A minibinder for Flavobacterium histidyl-tRNA synthetase

The surface our binder covers is broad and varied. It runs across several target helices, where hydrophobic side chains lie beside charged ones, over loops carrying phenylalanines, and onto a group of beta strands. It belongs to histidyl-tRNA synthetase from Flavobacterium, and the chain we use may be just one domain of that protein.

Here is the target sequence: MKYLRLSRPQFEELADEFAKFLAVQSIDKQQWDEIKANNSAEVERQLDNFSDFIWDGVLSNTAFLEHFTKSIVFLFKCAEENIQAIVIKCADPNLDLTTVEGVNAISDSLFTDLFEIQSGAKNYTPDRNTAIFEIIKQGAFISDGEMFSQIDAVIRG

And here is the starting design, a minibinder of 85 residues: MSSKLSLPDLLDELGDRILKLITEFQNEENPEMDRLRKKLPPKLRKKLKKFIDDGEGKKVKVTFIDDDDEEKKSIFFDLFRKKRR

Predicted starting complex, target first:
């Protein structure tokens, strides 16, 4: 298994899509019912394979990520060839960026000595979708990229 | 004769719905931070516009990191290090 098994609520929302996934493999409903009754190992394999199929689709279409820690905010643009990042490190060790106060400080004081800002790009390692998935696993949010784009425009301006 | 659905065709058909669904599930893992972070774009839009309009769009301090600087000195790459327990 490459990523994570989908949760039961996620599978329930995707029941029609799972049926199509089986149909691509020439597995119809009767065959699937027989597999469920008689071959629990194949059930688990199909659920894992479907989960990886869905995650690959999601990751391939993930354009931006945002990751908030106590002292650092990471804004990512997941371009085709590399991942670009804007890194916002708070200079005040008593300010937690995952709180209301921390979030307000970012909006009020971003381009001051309170924050050290880095910008750069990195090659994906080992490959694009695995790298993005690992960032998501650390607690990053999938984002529309408005914050990255706002700040990038000023930095490059 | 319609084409039989392939896995790439199925993925195209699933499109934005699956991205939206998985995004919602992933972001709900920390709903309080998700709510807080979503307040930033409108606030930043106002602040950055005023910052530029006031002529304070002078030199902002940004360190640009080259890919060759993947040494452990850059905080840019700290996210990719293994967690220690």
């Amino acid at each position: 298994m490459k990523y994570l098994r989908l949760s039961r609520p996620q599978f329930e929302e995707l029941a029609d899509e799972f049926a199509k996934f089986l149909a691509v493999q020439s597995i119809d409903k009767q065959q699937w019912d027989e597999i469920k009754a008689n071959n629990s190992a194949e059930v688990e394999r199909q659920l894992d394979n479907f989960s990886d199929f869905i995650w690959d689709g999601v990751l391939s279409n993930t354009a931006f990520l945002e990751h908030f820690t106590k002292s650092i905010v990471f804004l990512f643009k997941c371009a085709e060839e590399n991942i670009q990042a804007i890194v916002i490190k708070c200079a005040d060790p008593n300010l937690d960026l995952t709180t209301v106060e921390g979030v307000n400080a970012i909006s009020d004081s971003l381009f001051t000595d309170l924050f050290e800002i880095q910008s750069g790009a990195k090659n994906y390692t080992p490959d694009r979708n695995t790298a993005i998935f690992e960032i998501i696993k650390q607690g990053a949010f999938i984002s529309d990229g408005e914050m990255f784009s706002q700040i990038d425009a000023v930095i490059r301006g | 004769m319609s084409s039989k659905l392939s896995l790439p065709d199925l993925l195209d058909e699933l499109g934005d719905r699956i991205l939206k669904l998985i995004t919602e599930f992933q972001n709900e893992e920390n709903p309080e931070m998700d709510r807080l972070r979503k307040k930033l774009p409108p606030k930043l839009r106002k602040k950055l516009k005023k910052f530029i309009d006031d002529g304070e769009g002078k030199k902002v301090k940004v360190t640009f990191i080259d890919d060759d600087d993947e040494e452990k000195k850059s905080i840019f790459f700290d996210l990719f290090r293994k967690k220690r327990r």

The binder lays its first helix along target residues such as F21, F53 and I54, and its second across target F68, F141 and M147. A short binder strand pairs with the target backbone at I117 and S119, and a third helix rests on the target's strands. Every structure and every outcome we discuss comes from prediction, and none has been measured. In each round, a script makes one or more mutations in the best design so far, which we call the parent. Mutations always refer to the binder.

We begin with M33L, in the second helix, and it ranks about level with the parent. Leucine lies against target F68, T98 and F141, just as methionine does. This patch appears to accept either hydrophobic side chain, and with nothing gained, we keep M33.

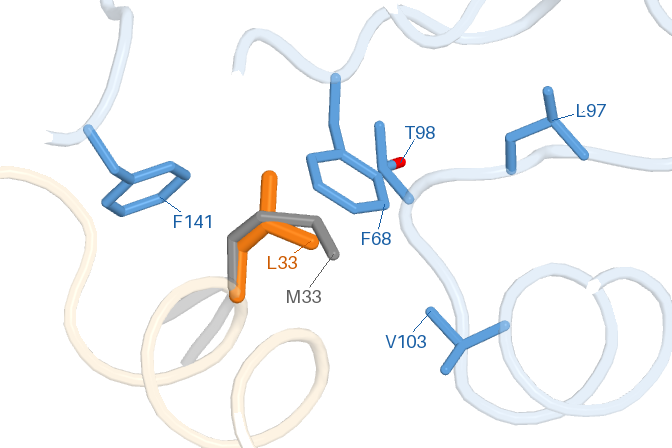
M33L is shown with the old side chain in gray, the new one in orange, and target residues including F68, T98 and F141 in blue. These views use one predicted model apiece and draw its polar contacts as dashes; the text goes by what most predictions agree on, which may be fewer bonds.

Round two tries I75V, in the third helix, and the modelled interaction is essentially unchanged. Isoleucine touches target V87, K89 and Q118, whereas the shorter valine meets target I72 and F74. The position seems able to trade one set of neighbors for another. The parent stays.

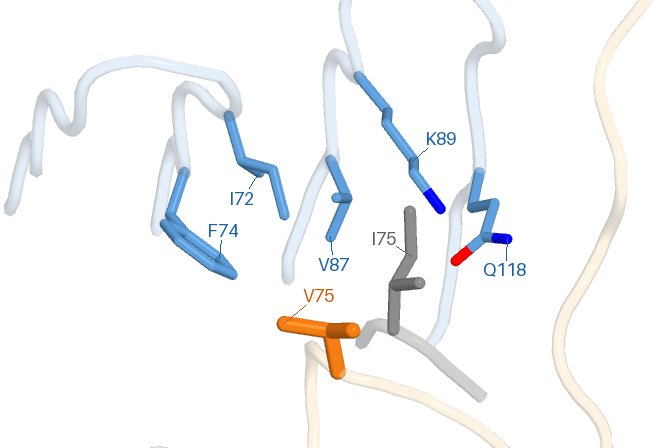
I75V is shown among target I72, F74, V87, K89 and Q118.

In round three, R37Y in the second helix is predicted to destabilize the complex severely. Arginine does two jobs here: it rests against target F68 and F141, and its charged tip forms a salt bridge with target E66. Tyrosine keeps both aromatic neighbors and adds target V103, but cannot supply the charge. The likely lesson is that extra packing does not repay the lost salt bridge, and R37 is retained.

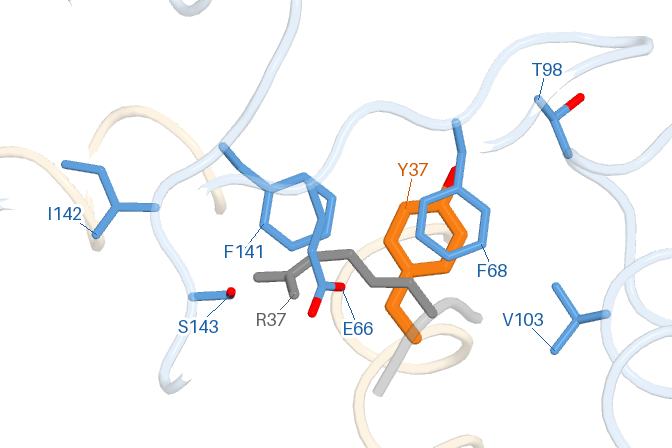
R37Y appears beside target E66, F68, V103 and F141.

Round four brings L14I, in the first helix, and this design is predicted to bind more tightly. Both isomers touch target E17, so the differences lie elsewhere. Binder I18 moves from target L14 to G57, binder L19 leaves target V58, and binder Q26 gains hydrogen bonds to the target backbone at I136 and A140. Perhaps branching closer to the backbone seats the helix a little differently. The L14I design becomes the parent.

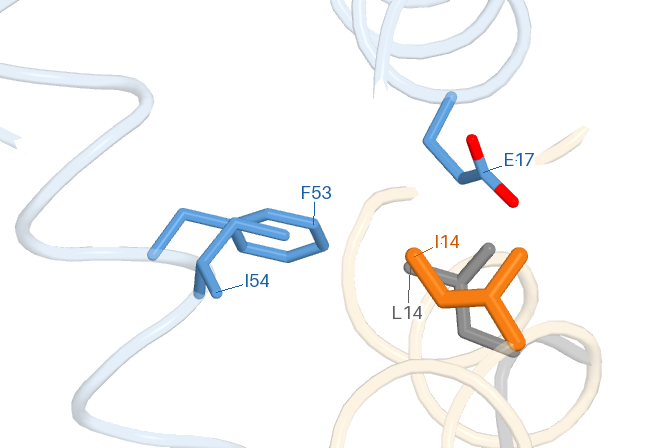
L14I is drawn with target E17, F53 and I54.

Round five combines a strand and a loop mutation, F64H+D67I, and the ranking hardly moves. Histidine only grazes target S119, which phenylalanine lies against. Isoleucine gives up the aspartate's hydrogen bond to target N123 and settles along target G120, A121 and K122, while binder D68 takes over bonding to N123. Gains and losses may cancel, and neither mutation is kept.

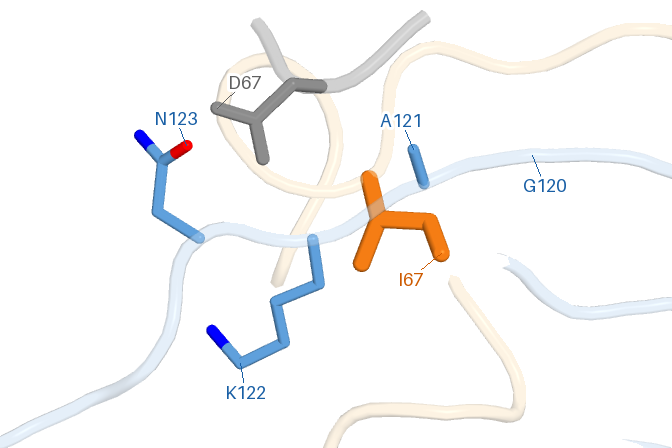
D67I is shown along target G120, A121, K122 and N123.

Next comes I65V+F77E, in the strand and third helix, a pair computed to be neutral. Valine loses the isoleucine's contact with target Q118 but preserves the backbone hydrogen bond to target S119. Glutamate finds no lasting partner where phenylalanine touches target K122, although binder D78 gains a salt bridge to target K89, which may compensate. We stay with the parent.

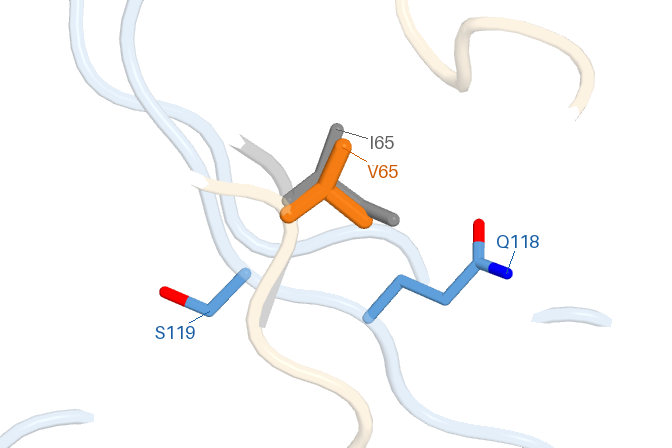
I65V appears next to target Q118 and S119.

With L11M+L79H, in the first and third helices, round seven leaves predicted binding about where it is. Methionine covers target F53 and G57 as leucine does. Histidine keeps target F74 and hydrogen bonds to target Q138, but loses target H67 and F76. Binder F80 shifts onto target F74 and Q138, suggesting that the third helix can rearrange at little cost. The pair is not carried forward.

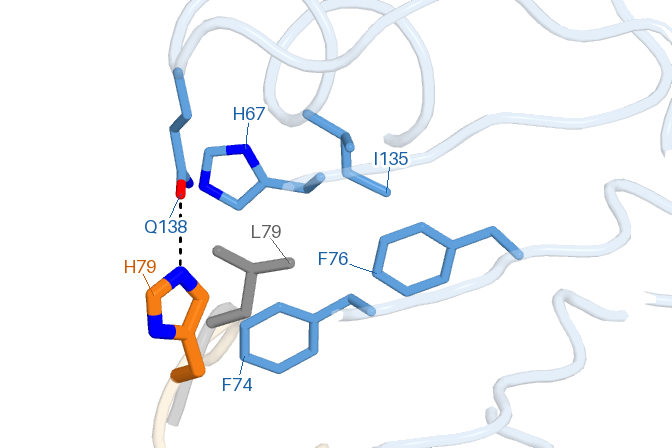
L79H is shown with target H67, F74, F76 and Q138.

Round eight tests D34S+I65Q, in the second helix and strand, and it ranks alongside the parent, which we keep. Serine touches target F141 as aspartate does. Glutamine, like valine earlier, loses target Q118 while holding the backbone bond to target S119. Strand pairing uses main-chain atoms, which may explain why position 65 tolerates such different side chains.

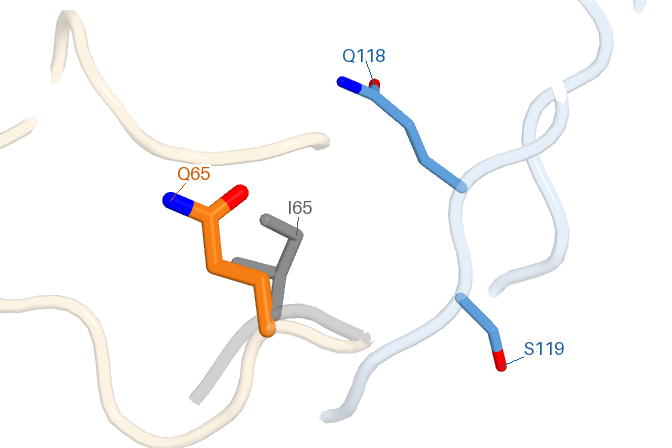
I65Q is drawn beside target Q118 and S119.

In round nine, L10M+L44D, in the first and second helices, ranks far lower. In the parent, binder L10 lies against target K20, F21 and F53, and binder L44 against target M147. The mutant cannot be placed reliably on the target, so we have no new contacts to read. Putting a carboxylate into a hydrophobic contact is the more obvious suspect, but the mutations are not tested separately. Both are dropped.

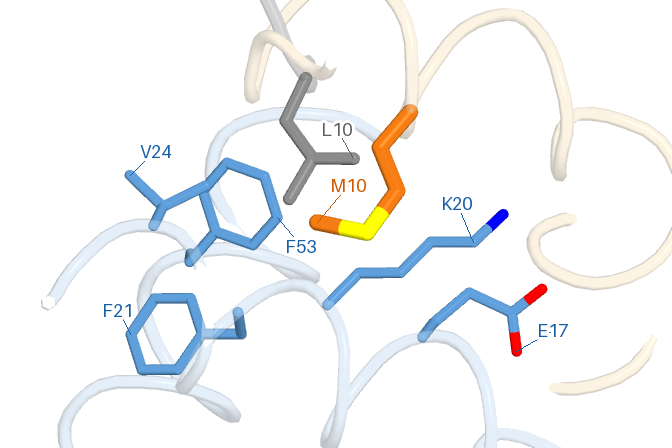
L10M is shown near target K20, F21, V24 and F53.

Round ten takes L11M on its own, and the modelled interaction is no stronger or weaker. Methionine again takes over the leucine's contacts with target F53 and G57. A longer, flexible hydrophobic chain apparently fits this part of the first helix without adding anything useful, so L11 remains.

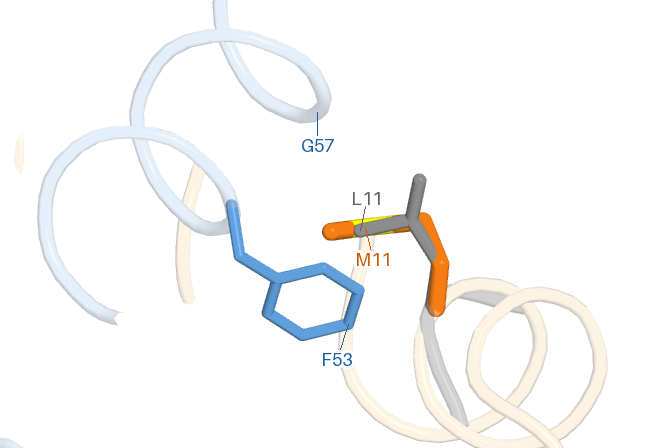
L11M appears with target F53 and G57.

Further along that helix, round eleven makes I22S, which is predicted to bind more weakly. Isoleucine reaches target Q10, I54, W55 and V58, and serine retains only V58. A small polar side chain probably leaves this largely hydrophobic site poorly filled. We keep the isoleucine.

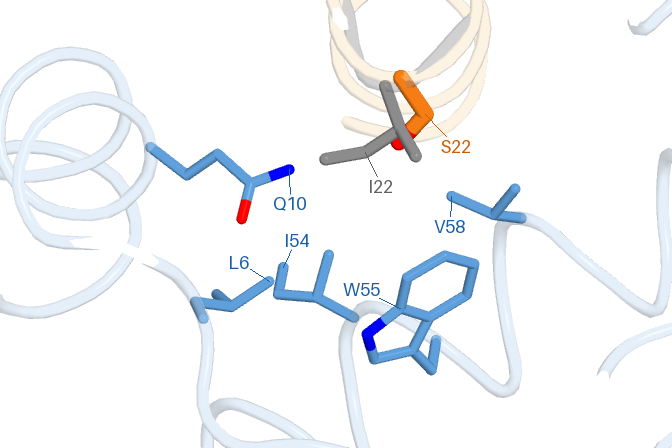
I22S is drawn among target Q10, I54, W55 and V58.

Round twelve tries I22W+L44V, and the combination is computed to be unfavorable. Tryptophan keeps the isoleucine's partners and adds target L6 and L14, while valine keeps target M147 and adds S107. However, binder F25 loses target P9, and binder Q26 trades its hydrogen bond to the backbone of target I136 for one to I142. The bulky ring may displace the end of the first helix, or the smaller valine may fit less well. Touching more residues is no guarantee of improvement, and the parent stands.

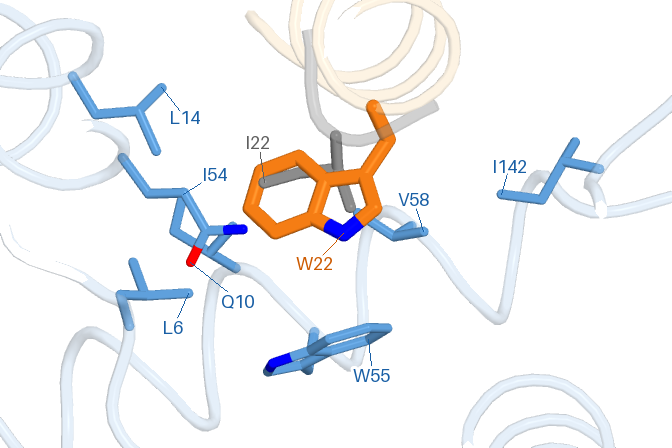
I22W is shown with target L6, Q10, L14, I54, W55 and V58.

In round thirteen we have P41E+D67Y, in the second helix and the loop after the strand, and the modelled interaction gets stronger. Tyrosine lies along target G120, A121 and K122, hydrogen bonds to target Q118, and pairs its backbone with that of A121. Binder D68 picks up target N123, the old aspartate's partner. At position 41, glutamate adds target M147 but loses the proline's backbone hydrogen bond to target Q150, and it sits near the like charge of target E146.

The loop offers a tempting explanation, since isoleucine at 67 covers the same stretch without those hydrogen bonds and its design gains nothing. But replacing proline could also help the helix, so the credit belongs to the pair. Both mutations join L14I in the new parent.

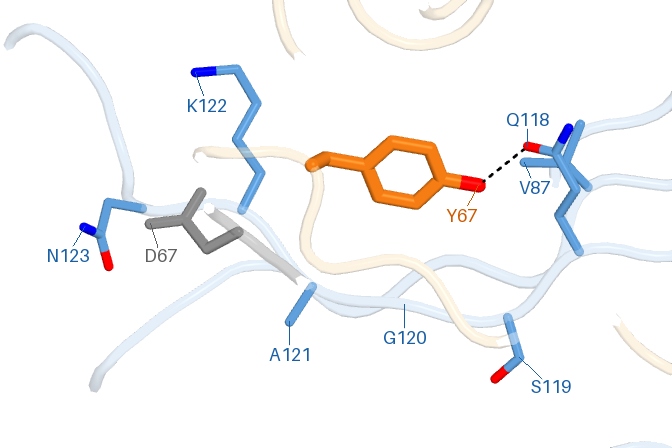
D67Y appears along target Q118, G120, A121, K122 and N123.

Round fourteen makes L11V+F51Y, in the first and second helices, and the design is predicted to bind much more weakly. Valine still touches target F53 but no longer reaches G57, which leucine and methionine both do. Tyrosine keeps the phenylalanine's partners, target F111 and V154. Elsewhere, binder I18 loses target G57 and binder R37 loses target F68. Either the shorter reach at 11 or a hydroxyl in hydrophobic surroundings at 51 could be responsible, and we discard both.

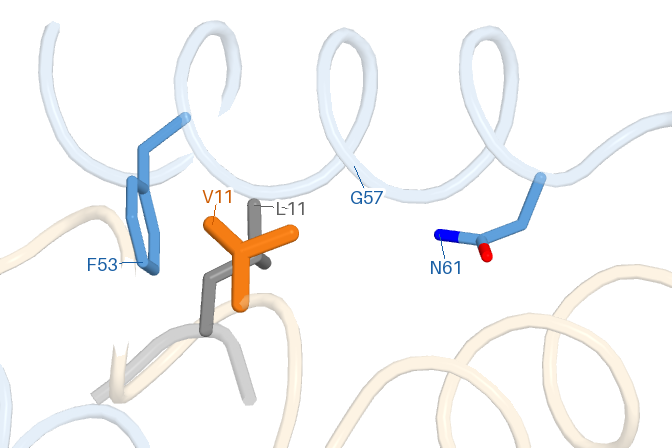
L11V is drawn with target F53, G57 and N61.

For F80Y, in the third helix, round fifteen finds no real change in rank. Either ring rests on target I135, so there seems to be room for the hydroxyl but little use for it. The parent keeps F80.

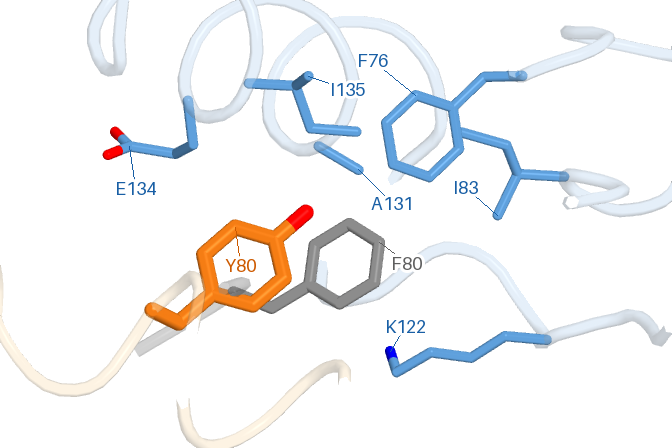
F80Y is shown near target F76, I83, K122 and I135.

Round sixteen introduces N30Y+K43R, in a loop and the second helix, and is predicted to destabilize the complex. Position 30 only brushes the target, at F141 before and G139 after. Lysine 43 hydrogen bonds to target N104, whereas arginine bonds to target S107 and forms a salt bridge with target D108. These contacts look reasonable and do not explain the decline. Neither mutation is kept.

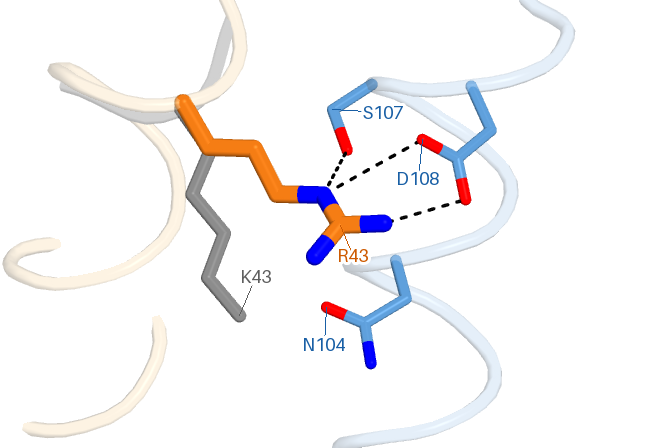
K43R appears beside target N104, S107 and D108.

In round seventeen, L44R+V62L, in the second helix and the loop before the strand, ranks far lower and is set aside. The parent's L44 sits against target M147 and I151, and its V62 against target I117, Q118 and I155. The mutant yields no trustworthy bound arrangement. Both designs with a charge at 44 behave this way, which suggests a need for a nonpolar side chain, though each carries a second mutation.

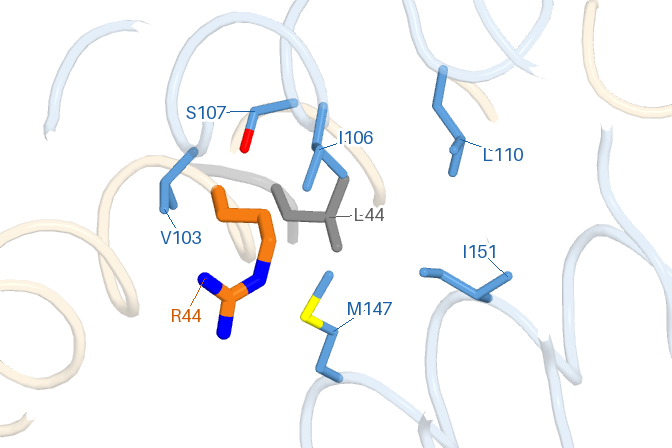
L44R is drawn among target I106, S107, L110, M147 and I151.

The best design overall is therefore the one from round thirteen, L14I+P41E+D67Y. It ranks far higher than the starting design, and its interface is predicted with confidence.

Here is its sequence: MSSKLSLPDLLDEIGDRILKLITEFQNEENPEMDRLRKKLEPKLRKKLKKFIDDGEGKKVKVTFIDYDDEEKKSIFFDLFRKKRR

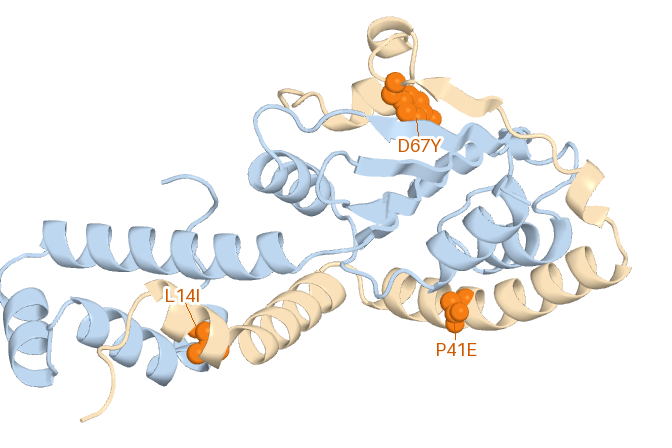
The whole final complex is shown with the target in pale blue, the binder in pale orange, and the side chains changed by L14I+P41E+D67Y as orange spheres.

So what does this target want from a binder? Along the first helix, the predictions favor hydrophobic side chains at binder positions 7, 10, 11, 18 and 22, facing target F21, F53, I54 and V58, with binder E13 and R17 pairing with target K20 and E17. Shape matters here. Isoleucine is preferred to leucine at 14, leucine and methionine both serve at 11, and isoleucine remains the best supported choice at 22.

On the second helix, the predictions favor arginine at 37, where it meets target E66 while lying against F68 and F141. Binder M33, L40, L44, L48 and F51 supply the nonpolar face, and glutamate at 41 is favored in company with tyrosine at 67. That tyrosine extends the backbone pairing made by binder residues 63 and 65. The strand's side chains and the third helix tolerate the changes tried, without predicted benefit.

The clearest things to avoid are tyrosine at 37 and serine at 22, each computed to be unfavorable on its own. Paired mutations also argue against a charge at 44, and against I22W+L44V, L11V+F51Y and N30Y+K43R. Above all, the predictions favor well-fitted hydrophobic side chains, with the salt bridge to target E66 and the strand pairing left intact.